# Nanobody variants against the Lon proteolytic domain

The target is the proteolytic domain of Lon protease from Halothermothrix orenii.

Target sequence: KDRVGVATGMAYTQTGGDILDIEVAVVPGKGKLTLTGSLGDVMKESARAALSYIRSKQEELGLSDNFHEEYDLHVHVPKGATPKDGPSAGITIASAIASALTGQPVKGKYAMTGEVTLRGRVLPVGGIKTKIMAARRAGLKDIIMPEENKKDFEEIPVKIKKDIRVNFVNHMDQVLDLILGG

Starting nanobody, numbered sequentially rather than by an antibody scheme: QVQLQESGGGLVQPGSSLRLSCAASGFSFKYFVMHWVRQAPGKGPEWVSIISANGGDTNYATSVKGRFSISRDNPSKTLYLQMNSLRPEDSAVYYCARSRSRYDKYFRPVFEMDYRGQGTQVTVSS

All structures and outcomes here are model predictions, not experimental results.

## CDR3 beside the target's G103 loop

Round 1 makes the swap P109→L in CDR3, and predicted binding afterward is much stronger. Proline only grazes the target's G103, whereas leucine packs against it. Glycine leaves its backbone exposed, so a longer nonpolar side chain plausibly covers it better. The binder's A53 also gains packing on target Q104. This variant becomes the parent sequence, the best so far and the base for further swaps.

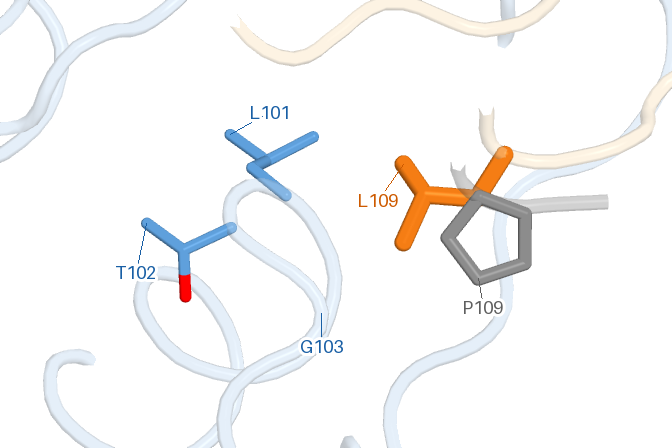
P109→L beside target L101, T102 and G103, with the old side chain gray, the new one orange and target residues blue. The close-ups each come from a single predicted structure, whose polar contacts are dashed; the description keeps to bonds found in a majority of the models.

## CDR1 and CDR3 along the target's helices and strands

Round 2 tries Y31→D in CDR1, and the modelled binder appears to hold the target far less tightly. Tyrosine rests on target E60 and L61 and hydrogen-bonds to the backbone of D177. The aspartate variant cannot be placed reliably, probably because it trades that ring for a negative charge between acidic residues.

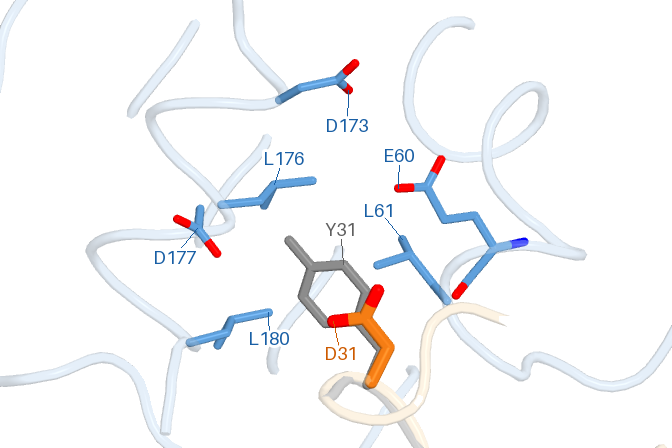
Y31→D, laid onto the parent's pose, near target E60, L61 and D177.

Round 3 combines F32→T and S101→M, which likely lose heavily to the parent sequence on predicted binding. In the parent, F32 lies against target E60 and G62, while S101 pairs backbones with G62 and S64, hydrogen-bonds to the backbone of L101 and touches T102. No dependable pose emerges, and the blame cannot be assigned to either swap.

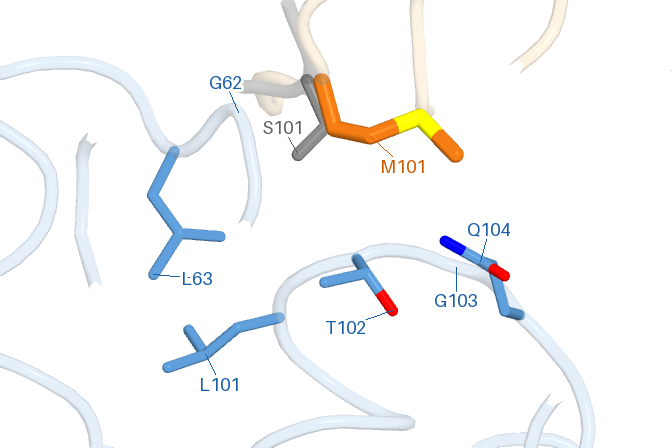
S101→M near target G62, L101 and T102.

Round 4's F107→D variant is expected to bind more weakly than the parent sequence. This CDR3 phenylalanine covers target V27, P28 and Y71, and aspartate keeps only P28. A carboxylate presumably suits this largely nonpolar patch poorly, especially with target E70 nearby.

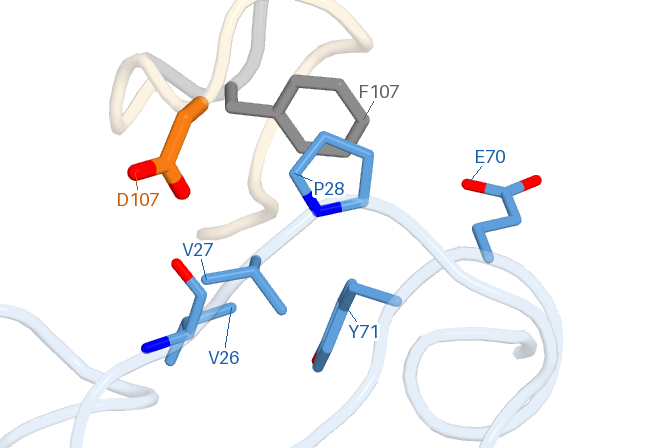
F107→D beside target V27, P28, E70 and Y71.

In round 5, giving the binder Y31→R results in essentially no change in predicted binding. Arginine gives up packing on target E60 but keeps L61, forms a salt bridge with D177 and hydrogen-bonds to the backbones of L176 and G181. These polar contacts seem to compensate for the ring. The parent keeps Y31.

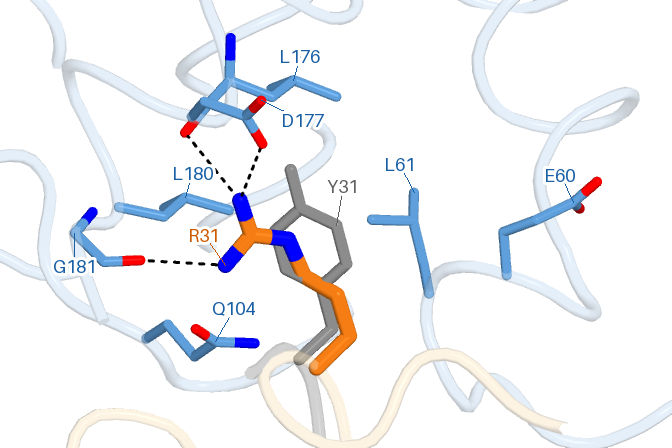
Y31→R among target L61, L176, D177 and G181.

Round 6 tests F32→E, and computed binding is much weaker. Phenylalanine sits on target E60 and G62, while the glutamate variant finds no trustworthy pose. Repulsion from target E59 and E60 is a reasonable explanation.

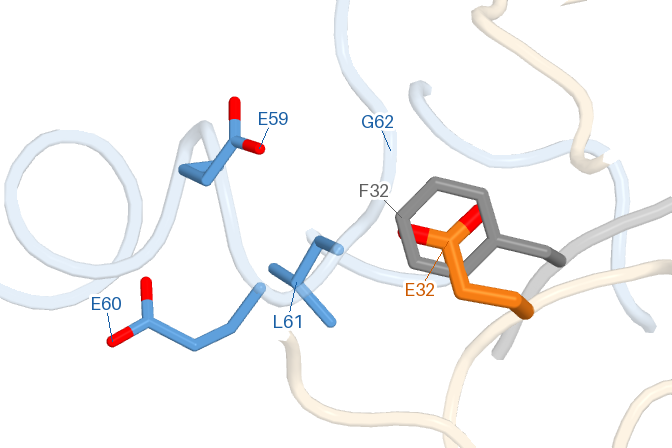
F32→E beside target E59, E60 and G62.

## The ends of CDR3 and the CDR2 rim

With R98→K in round 7, the modelled binder appears to bind less tightly. Arginine, at the base of CDR3, just brushes target E59, and lysine makes no lasting contact. The charge is unchanged, so arginine's reach or its support of the loop may matter, though so faint a contact explains little.

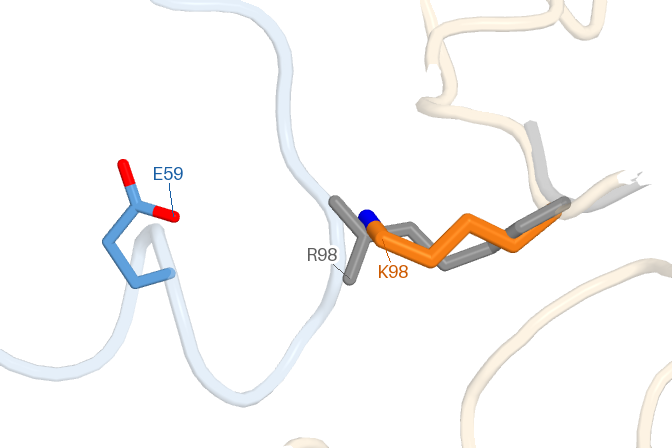
R98→K near target E59.

Round 8 puts N54→L in CDR2, which likely loses to the parent sequence on predicted binding. Asparagine lightly touches target Q104, P105 and L180 through G182, whereas leucine settles on L180 and G181. The contacts don't explain the loss, but they are a reminder that extra packing need not help.

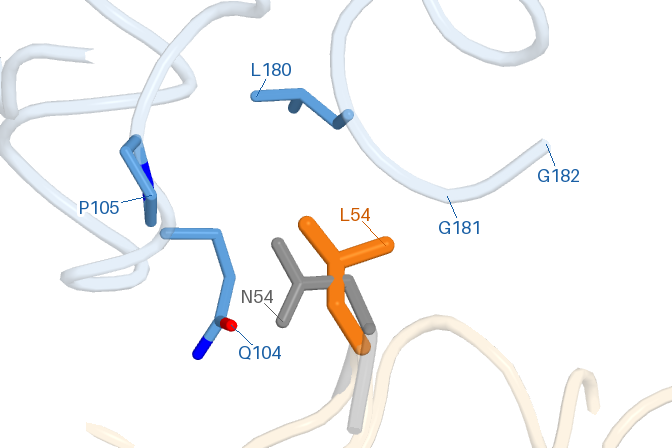
N54→L near target Q104, P105, L180 and G181.

Round 9's variant, with S52→G and F111→Y, is expected to bind more strongly than the parent sequence. Binder position 52 only skims target Q104 with either residue. F111 hardly reaches target T102, but tyrosine hydrogen-bonds to its backbone and to Q104. The added hydroxyl is the tempting explanation, although this round alone cannot separate the swaps. Both enter the parent sequence.

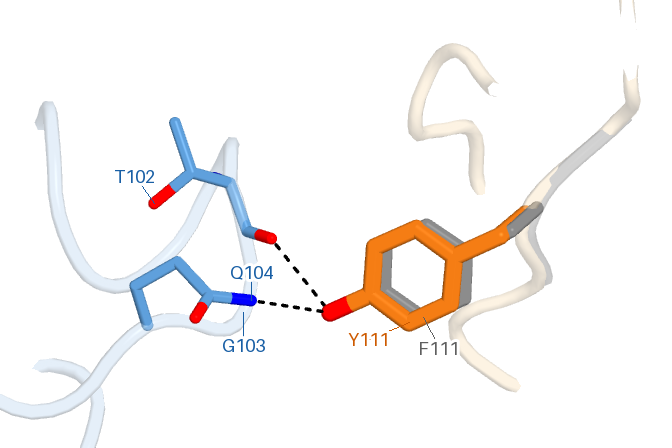
F111→Y beside target T102, G103 and Q104.

## Across the CDR3 face

In round 10, taking on F107→G would leave predicted binding about the same. Packing on target P28 and Y71 shrinks to a glancing touch of P28. The ring therefore looks dispensable, which suggests that aspartate's problem in round 4 is its charge. The parent keeps F107.

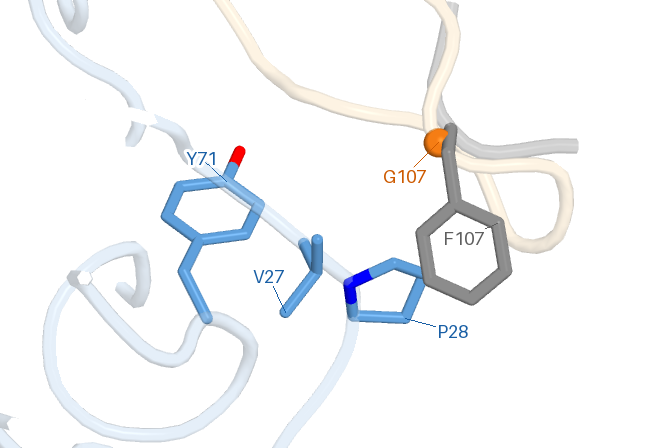
F107→G beside target V27, P28 and Y71.

Round 11 applies Y111→F, and predicted binding is weaker. Without the hydroxyl, the hydrogen bonds to target Q104 and the T102 backbone give way to faint contact. Because the binder retains G52, this comparison isolates position 111 and shows that tyrosine contributes in its own right.

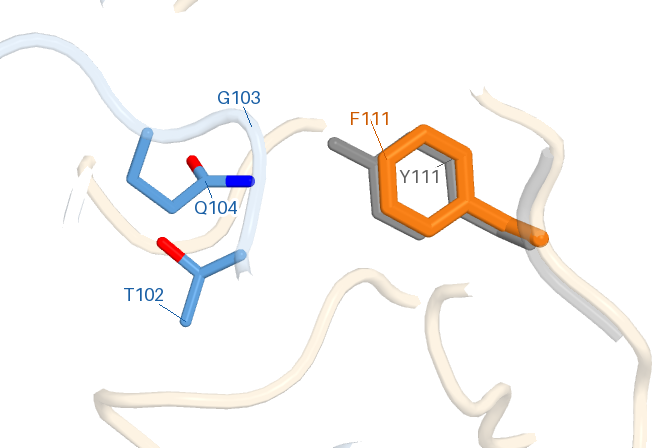
Y111→F beside target T102, G103 and Q104.

With R100→N in round 12, the binder appears to grip less tightly in the model. Arginine forms a salt bridge with target E59, lies against G62 and hydrogen-bonds to the backbone of L63. The shorter, neutral asparagine retains only G62, so both length and positive charge probably count here.

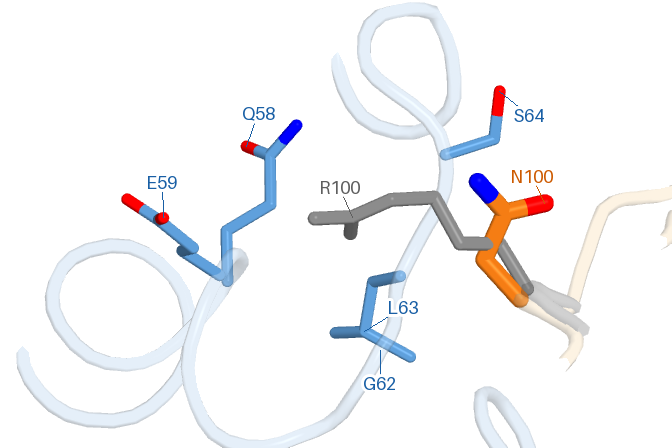
R100→N near target E59, G62 and L63.

Round 13's F107→S likely ties with the parent sequence on predicted binding. Serine loses the packing on target P28 and Y71 and merely grazes V26 through P28, while the binder's R100 gains a salt bridge with target D65. Like glycine, a small neutral residue seems tolerated. The swap is not carried forward.

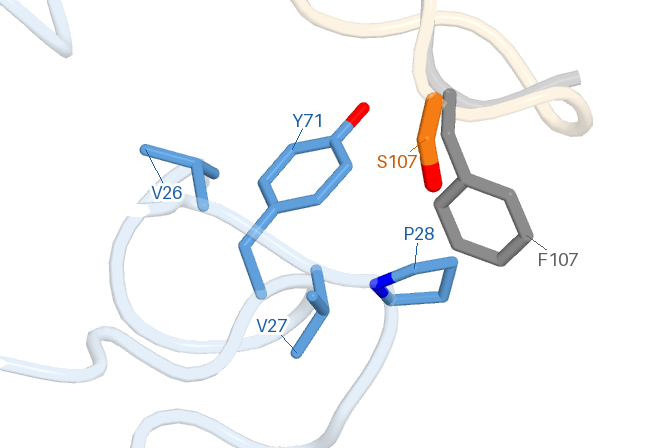
F107→S beside target V26, V27, P28 and Y71.

Round 14's S101→Y variant is expected to bind more weakly than the parent sequence. Tyrosine preserves the backbone pairing with target G62 and S64, adds packing on G62 and L63, and hydrogen-bonds to Q104. However, serine's bond to the target's L101 backbone disappears, and the binder's Y31, A53 and Y111 each lose a hydrogen bond. The bulky ring may gain its contacts by displacing its neighbours.

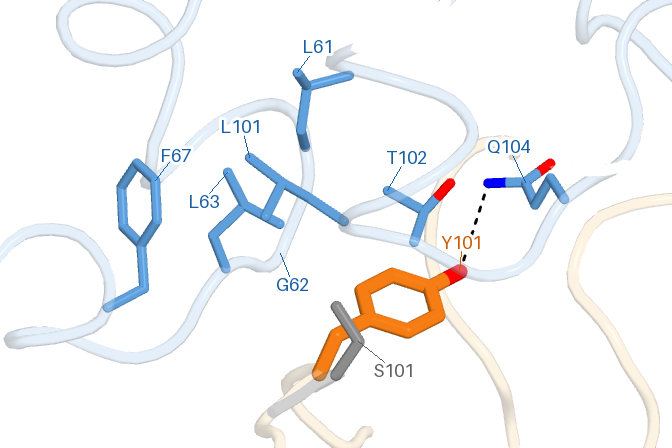
S101→Y among target G62, L63, L101, T102 and Q104.

Were the binder to take on R98→T, as in round 15, the predicted result would be reduced binding. The light touch on target E59 goes, as does a hydrogen bond from the binder's S101 backbone to target S64. With lysine also falling short, arginine may help position CDR3.

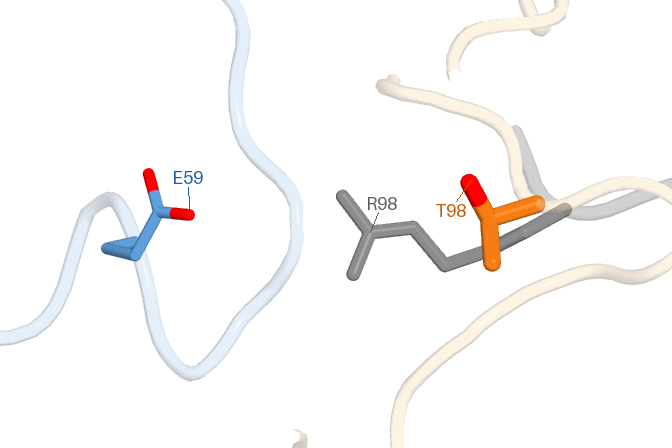
R98→T near target E59.

Round 16 pairs S101→D with F107→R, and computed binding is far weaker. There is no reliable pose to compare with serine's hydrogen bonds or phenylalanine's packing on target P28 and Y71. Aspartate might fit badly against the backbone carbonyl of target L101, but neither swap is tested alone.

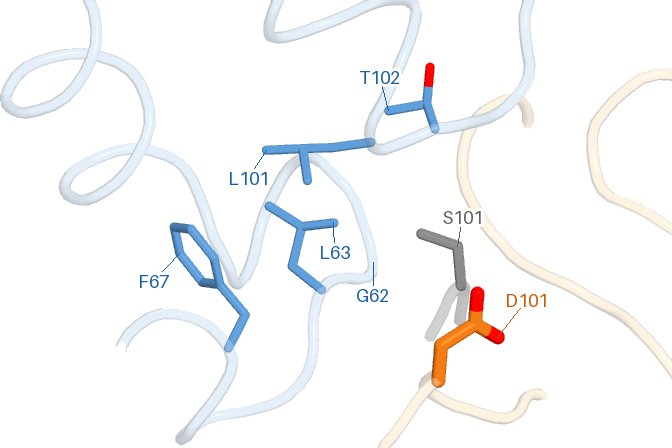
S101→D among target G62, L63, L101 and T102.

## The CDR3 tip and CDR1 near the target's E60

With S28→T and Y103→Q in round 17, the modelled binder appears to bind far less tightly. Threonine turns a slight touch of target E60 into packing. Glutamine still meets target V26 and Y71, but loses the contact with F67 and the hydrogen bonds to Y71 and the A100 backbone. Those losses make position 103 the likelier cause, though the pairing leaves that unproven.

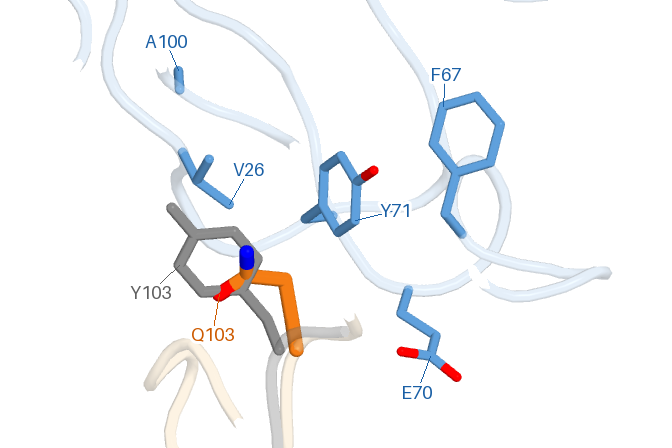
Y103→Q among target V26, F67, Y71 and A100.

Round 18 tries F32→R, which likely beats the parent sequence on predicted binding. Arginine gives up the ring's packing on target E60 and L61, keeps G62 and hydrogen-bonds to the backbone of E59. The binder's R98 also gains a salt bridge with target E59, and its V33 packs against target Q104. Given glutamate's result at this position, positive charge seems to suit this acidic helix end. The swap is kept.

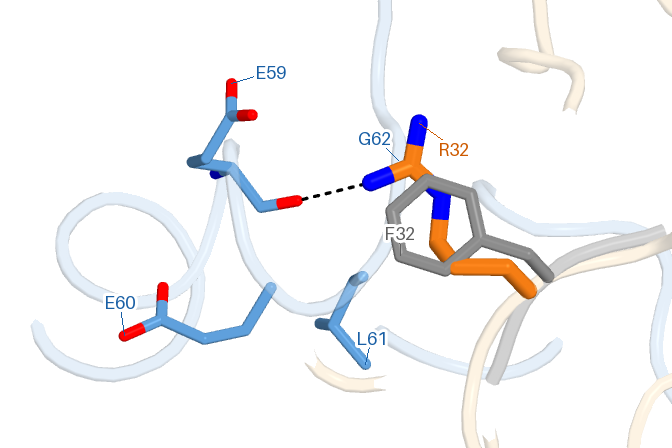
F32→R beside target E59, E60, L61 and G62.

## The whole interface

The best design overall carries F32→R, S52→G, P109→L and F111→Y. It is predicted to bind far better than the start, with a confidently modelled interface.

Final sequence: QVQLQESGGGLVQPGSSLRLSCAASGFSFKYRVMHWVRQAPGKGPEWVSIIGANGGDTNYATSVKGRFSISRDNPSKTLYLQMNSLRPEDSAVYYCARSRSRYDKYFRLVYEMDYRGQGTQVTVSS

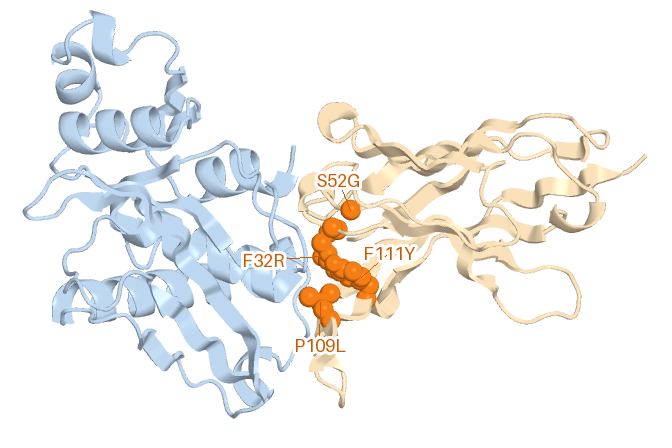
The whole final complex, with the target pale blue, the binder pale orange and side chains that differ from the start as orange spheres.

The predictions favor a binder that meets the target's acidic E59 and E60 region with arginines at positions 32, 98 and 100. Binder position 31 accepts tyrosine or arginine between target L61 and D177, next to the salt bridge from binder K30 to D177.

In CDR3, they favor a small serine at 101, whose backbone pairs with target G62 and S64, and probably tyrosine at 103 against target V26 and Y71. Leucine at 109 covers target G103, and tyrosine at 111 supplies hydrogen bonds to target T102 and Q104. Binder position 107 is more forgiving, with phenylalanine, glycine and serine faring alike.

They argue against acidic residues at binder positions 31, 32 and 107, shorter replacements for R98 and R100, a bulky ring at 101 and leucine at 54.